Q: The target is Lipoyl-binding domain-containing protein.

Target sequence: MPNTVIKMPQLGESVAEGTIGRWLKKPGDRVERDEPLVEIQTDKVNAEVPSPVAGILQQILLPEGTTASVKTDMAIIGDESPDAASPPSASDAPGAQGPEGTTSQRTPLRRRR

Starting binder: QYYNGGPIRFTFKDKDVDGADIILGMLRNAESKRQAERAIESIYAQRDKFSKQDLINAIVRYAGENYRNYYAKLSKDELIDILKEKAIEAQ

Here is the predicted structure of the unmutated complex.
Amino acid sequence: MPNTVIKMPQLGESVAEGTIGRWLKKPGDRVERDEPLVEIQTDKVNAEVPSPVAGILQQILLPEGTTASVKTDMAIIGDESPDAASPPSASDAPGAQGPEGTTSQRTPLRRRR
Amino acid sequence: QYYNGGPIRFTFKDKDVDGADIILGMLRNAESKRQAERAIESIYAQRDKFSKQDLINAIVRYAGENYRNYYAKLSKDELIDILKEKAIEAQ
């Protein structure tokens, strides 16, 4: 399947470049469509740019602090791995509850389903 | 169903930022009717960040037609609808 190349967006009609402020995802991370990927800074705005597709962030091409023109390749999103990220089945402790981290609960209503 | 690309979220660095410039940048990212619709949805979702004047200026700059007196009588929602029509037409 072809990769999707994420390019520096046009963040204003008069804006010819942007600076990578911070990546919000790391290579290897799964991203959903519309999930924020990167904060970009210009003279006028800071912007959060979301992923246009679901997939795996395969590569960051512009590290934080880089200034680049509009349409410069910033990152590569690949196809979703079908089953690759299944965690080992470690949920063989049925009925286990998370620890109660607060004392503000009045009544524990139910144990589990 | 979620939209491709979702809204780019902006934080304006000061109060003098030209909102029409931002709007036009978002529209120039669009390369299809679907992407133009997504850009308009993003503008609508963040309409509180733009004034009516920003929207009027964006329409005039984008379409090249100076009907400012007519646009001034419209609501923000109506202005965004006009911008959508022009943006989709351009695709």
């Amino acid at each position: 399947m072809p990769n999707t190349v994420i390019k520096m967006p046009q963040l204003g009609e008069s804006v010819a470049e942007g600076t990578i402020g911070r990546w919000l995802k790391k290579p290897g991370d799964r991203v959903e469509r519309d999930e924020p990927l990167v904060e970009i800074q210009t003279d006028k705005v800071n912007a959060e740019v979301p992923s246009p597709v679901a997939g795996i962030l395969q590569q960051i091409l512009l590290p934080e602090g880089t200034t680049a023109s509009v349409k410069t390749d910033m990152a590569i999103i690949g196809d979703e791995s079908p089953d690759a990220a299944s965690p080992p089945s470690a949920s063989d402790a049925p009925g286990a509850q998370g620890p109660e981290g607060t004392t503000s609960q009045r009544t524990p209503l139910r144990r589990r389903r | 169903q979620y939209y491709n690309g979702g809204p780019i979220r902006f934080t304006f660095k000061d109060k003098d930022v030209d909102g029409a410039d931002i709007i036009l940048g978002m529209l120039r990212n669009a390369e299809s009717k679907r992407q133009a619709e997504r850009a308009i949805e993003s503008i609508y979702a963040q309409r509180d960040k733009f004034s009516k004047q920003d929207l009027i200026n964006a329409i005039v700059r984008y379409a090249g037609e100076n009907y400012r007196n007519y646009y001034a009588k419209l609501s923000k929602d109506e202005l965004i609808d006009i911008l959508k029509e022009k943006a989709i037409e351009a695709q």

A: All structures and binding effects described here are computed, not measured.

Q: Does the binder bind the target better with R9→I + M26→F + Y71→F?

A: No, predicted binding is about the same, so the starting design remains the incumbent, the best so far. Binder I9 keeps arginine's backbone hydrogen bond to target E48, which needs no particular side chain. Binder position 26 goes from grazing target Q10 to resting on L11, while position 71 stays off the interface.

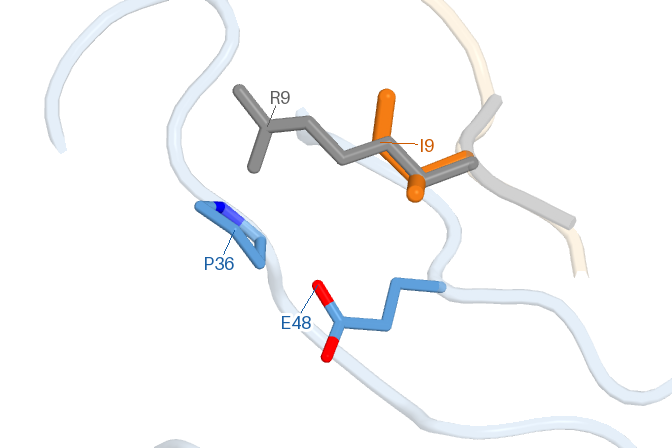
R9→I near target P36 and E48, with the old side chain gray, the new one orange and target residues blue. Only one of the repeated predictions is pictured each time, with dashes for its possible hydrogen bonds; the discussion ignores those that don't recur across predictions.

Q: Does binding get worse or better with T11→S + L24→Y + N29→A?

A: Most likely neither, and the incumbent stays. Binder S11 retains the backbone bond to target N46, and binder Y24 lies against target E13 as leucine did. Binder A29 still touches target Q10 but gives up a hydrogen bond there and contact with P9, suggesting these are dispensable.

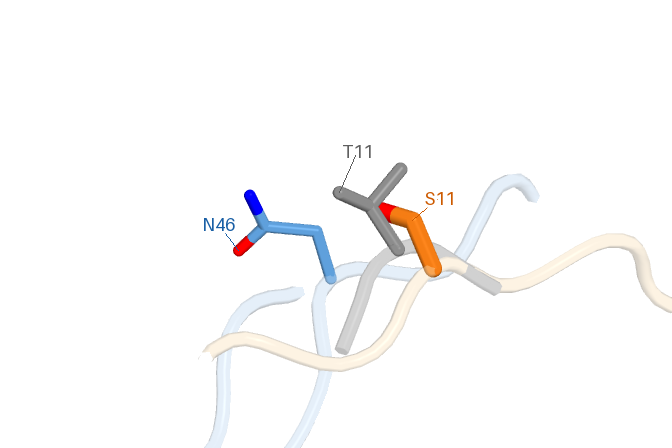
T11→S beside target N46.

Q: How would you describe the impact of I8→Y + R9→Q + R28→H?

A: Negligible, as predicted here, so none is kept. Binder Y8 reaches beyond target L11 to P9, V49 and P50. Binder Q9 adds packing to its backbone bond with target E48, and binder H28 settles against target E13, which arginine only brushed. The broader contact brings no evident gain.

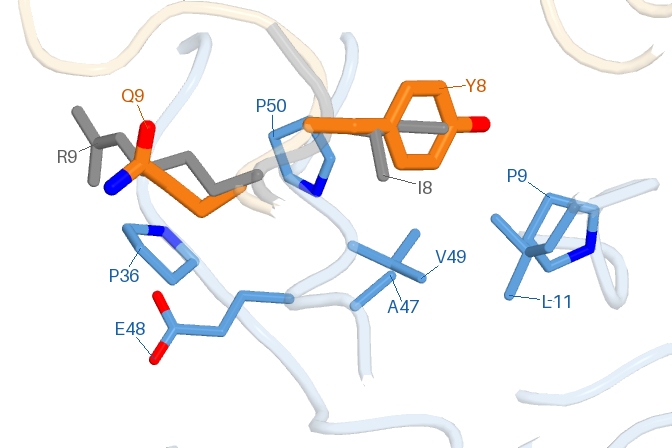
I8→Y + R9→Q with target P9, L11, E48, V49 and P50.

Q: Which way does A39→V + S51→K + A72→S shift affinity?

A: Upward; predicted affinity rises, making this the incumbent. None of these positions holds a target contact before or after. Elsewhere, binder M26 gains a hydrogen bond to the target's Q10 backbone as binder N29 loses its own, and binder F10 leaves target V45. The benefit may be indirect, and no single mutation can be credited.

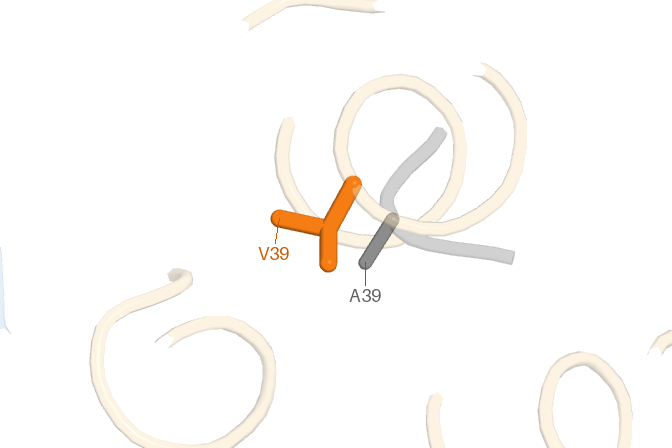
A39→V, with no target residue close enough to draw.

Q: Does the binder do better with T11→N?

A: No, modelled binding is about the same, and threonine stays. The backbone bond to target N46 survives, as it did with serine, so this strand position seems to work through its main chain.

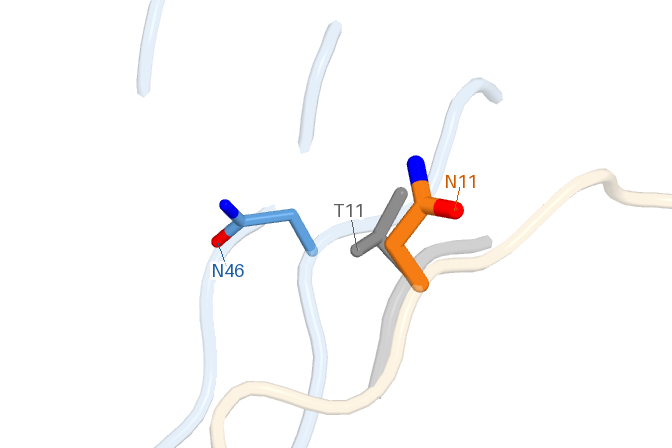
T11→N beside target N46.

Q: Is binding worse or better with F12→Q + K13→L + D21→S?

A: Worse, the prediction says, so the incumbent stands. The binder shifts position, and its Q12 trades aromatic packing on target V45 for a backbone bond to N46. Binder L13 still meets target V45 but loses the hydrogen bonds to T42 and K44. Binder S21 stays bonded to target E13 but lets go of S14. Any of these losses could matter.

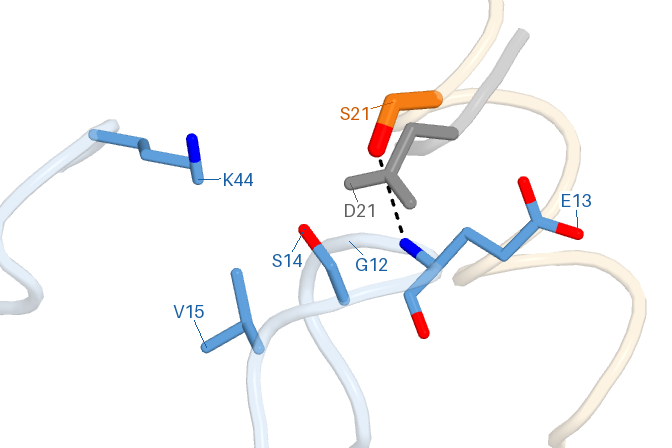
D21→S with target G12, E13, S14, V15 and K44.

Q: What impact does E31→S have?

A: A negligible one is predicted, and it is not kept. Neither side chain at this binder loop position makes lasting contact with the target.

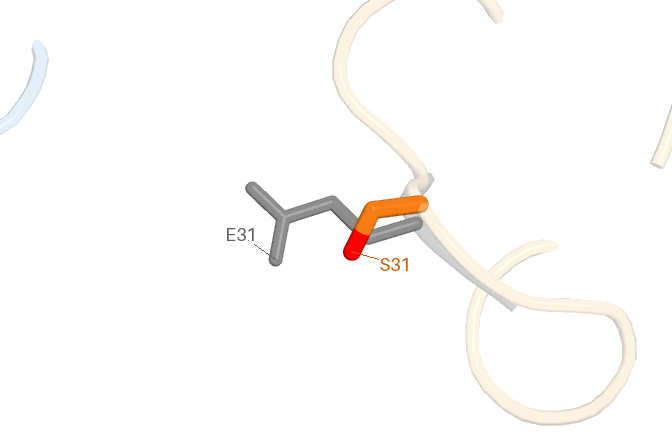
E31→S, with the old binder overlaid on the new pose and no target residue close enough to draw.

Q: Predict the direction in which D21→Q + G25→H shifts affinity.

A: Sharply downward in the model, so both are discarded. Binder D21 had hydrogen-bonded to target E13 and S14, while binder G25, a helical turn away, skimmed the same target loop. The variant cannot be placed reliably, so its contacts are unknown. Larger side chains may crowd that loop.

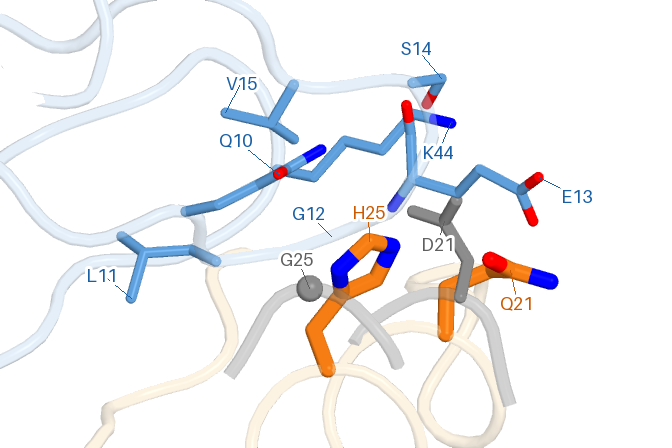
D21→Q + G25→H with target Q10 through V15 and K44.

Q: Does the binder bind better with R34→Y?

A: No, it is expected to bind about the same, leaving the incumbent in place. Neither arginine nor tyrosine at this site in the binder's second helix steadily engages the target.

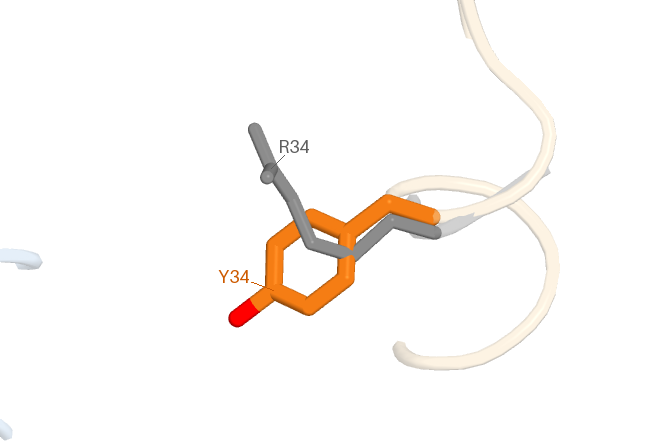
R34→Y, with the old binder overlaid on the new pose and no target residue near enough to show.

Q: Does binding get worse or better with K13→V + M26→V + N29→Q?

A: Neither, by prediction, so none carries forward. Binder V13 loses the hydrogen bond to target T42 but preserves the K44 backbone bond and packing on K44 and V45, suggesting lysine's charge is not essential. Binder V26 swaps a backbone bond to target Q10 for contact with L11, while binder Q29 goes from touching target Q10 to bonding with its backbone and meeting P9.

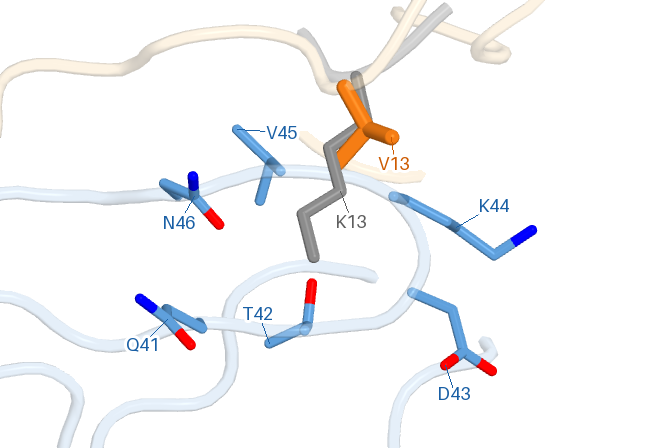
K13→V with target Q41 through N46.

Q: How would you describe the impact of R34→E + D48→E?

A: Positive in the model, and this becomes the incumbent. Neither site in the binder's second helix has a persistent target contact before or after, and binder M26 loses its bond to target Q10, so contacts do not explain the gain. Binder R34 lay near target R33 in the starting design, so reversing its charge might help, but the trial does not separate the mutations.

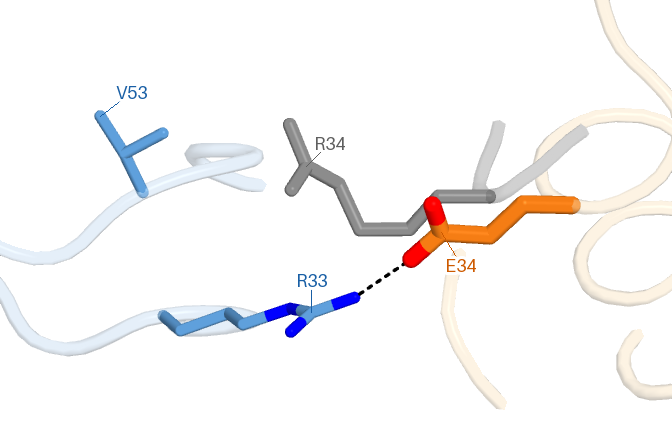
R34→E with target R33 and V53.

Q: Which way does K13→Y + I22→S move affinity?

A: Downward; computed affinity drops steeply, and the incumbent holds. Binder Y13 rests on target N46, abandoning T42, K44 and V45. Binder I22 had nestled against target V45, which the small, polar serine hardly reaches. Lost hydrogen bonding and lost hydrophobic contact are both plausible causes.

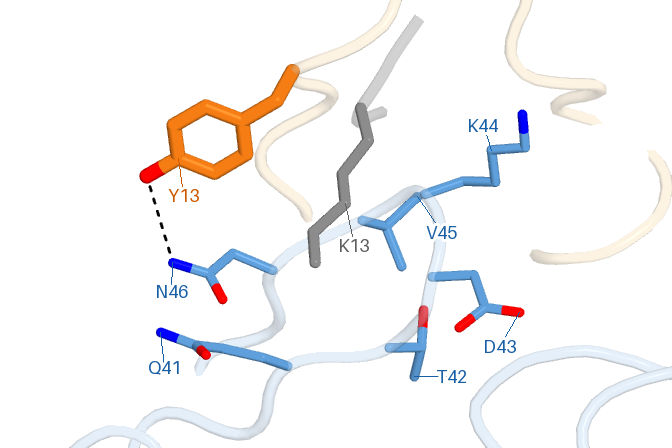
K13→Y with target Q41 through N46.

Q: Does R38→L make the binder bind better?

A: No, predicted binding is far worse, so arginine stays. From the second helix, binder R38 forms a salt bridge with target D34, despite the target's positive R33 nearby. Uncharged leucine makes no stable contact, and a new bridge between binder E31 and target K71 does not compensate. As a lone mutation, this points to the D34 pairing being important.

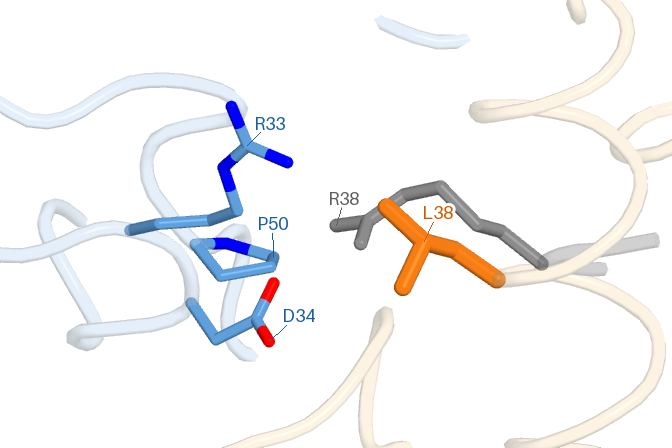
R38→L with target R33, D34 and P50.

Q: Is binding worse or better with Y3→H + N29→R + R61→I?

A: Worse is the prediction, and these are dropped. Binder H3 loses tyrosine's contact with target P36, and binder R29 only grazes target Q10, where asparagine packed. In the binder's third helix, I61 cannot sustain arginine's salt bridge to target E13. Each loss may contribute.

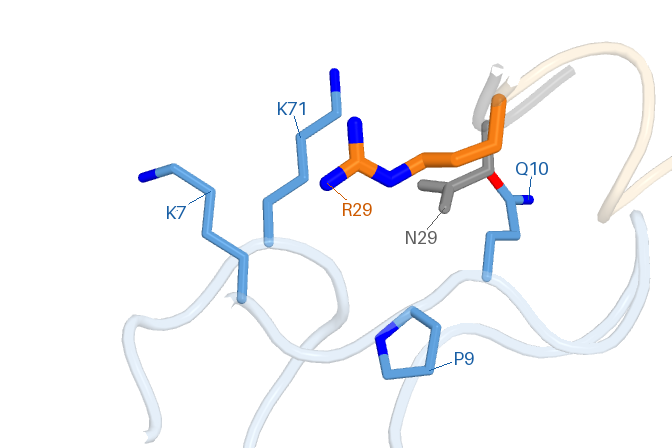
N29→R with target K7, P9, Q10 and K71.

Q: What is the impact of F10→L + K13→H?

A: Negative, as modelled, so the incumbent remains. Binder L10 scarcely reaches target A47, where the phenylalanine ring sat. Binder H13 keeps its contacts with target K44 and V45, and hydrogen-bonds to D43 and N46 instead of T42. Binder R38 also loses its bridge to target D34, so the cost may arise partly away from the mutations.

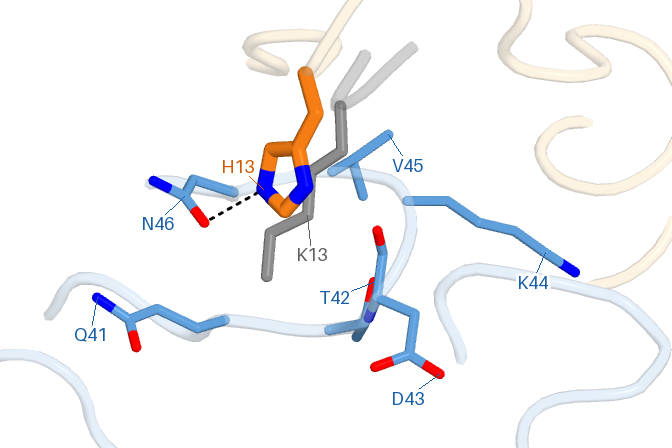
K13→H with target Q41 through N46.

Q: Predict how K33→P shifts affinity.

A: Upward; affinity is expected to rise, giving a new incumbent. Neither residue holds on to the target, so contacts offer no explanation. Proline restricts the backbone and may steady the early part of the binder's second helix, which carries R38.

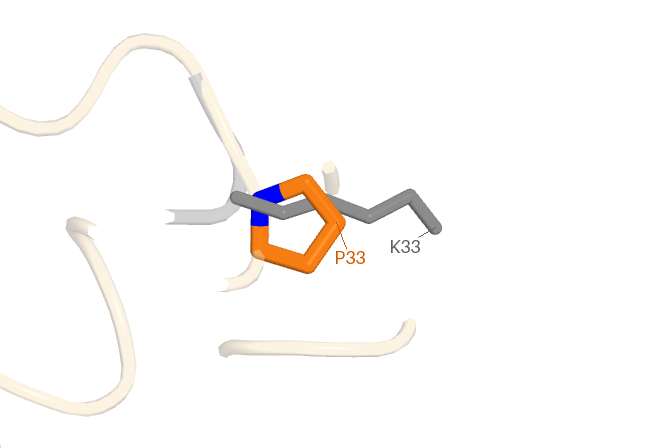
K33→P, with no target residue close enough to draw.

Q: Does the binder bind better with E31→K + R47→L + R68→S?

A: No, computed binding is worse, and none is adopted. These positions lack steady target contacts before and after. Elsewhere, binder K13 exchanges packing on target T42 for a hydrogen bond to N46, and binder R61 loses its bridge to target E13, suggesting an indirect cost.

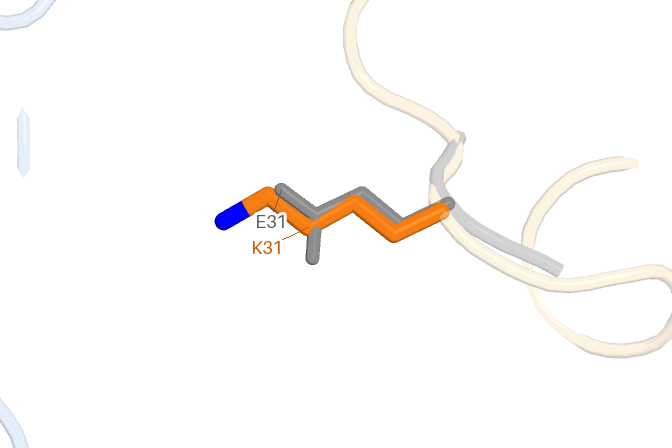
E31→K, with no target residue near enough to show.

Q: Which design is best overall?

A: The one carrying A39→V + S51→K + A72→S, then R34→E + D48→E, then K33→P. It is predicted to bind far better than the start, with a confidently modelled interface, although none of the mutated residues steadily touches the target.

Final binder: QYYNGGPIRFTFKDKDVDGADIILGMLRNAESPEQAERVIESIYAQREKFKKQDLINAIVRYAGENYRNYYSKLSKDELIDILKEKAIEAQ

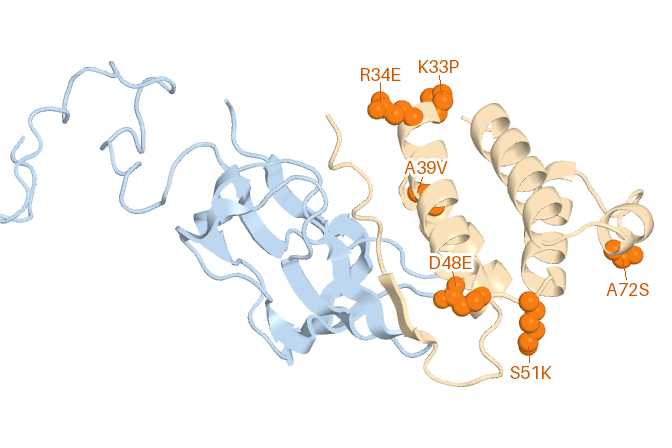
The final complex, with the target pale blue, the binder pale orange and side chains that differ from the start as orange spheres.

Q: What does this target want from a binder?

A: The predictions favor a binder strand whose positions 9 and 11 pair through their backbones with target E48 and N46, with latitude in side chain. Around it, hydrophobic binder residues I8, F10, F12 and I22 cover target L11, V45 and A47. Binder position 13 bonds to the target's K44 backbone, and lysine or valine appears to serve.

They also favor binder D21 hydrogen-bonding to target E13 and S14, with tiny binder G25 nearby, and arginines facing acidic residues: binder R38 with target D34, the best-supported pairing, and binder R28 and R61 with target E13. Changes outside the contact surface, such as proline at binder position 33, can help where extra packing does not.

They disfavor replacing binder R38 with leucine and, judging from combined mutations, enlarging binder positions 21 and 25, breaking the binder's R61 bridge, or putting smaller or polar residues at binder positions 10, 12 and 22.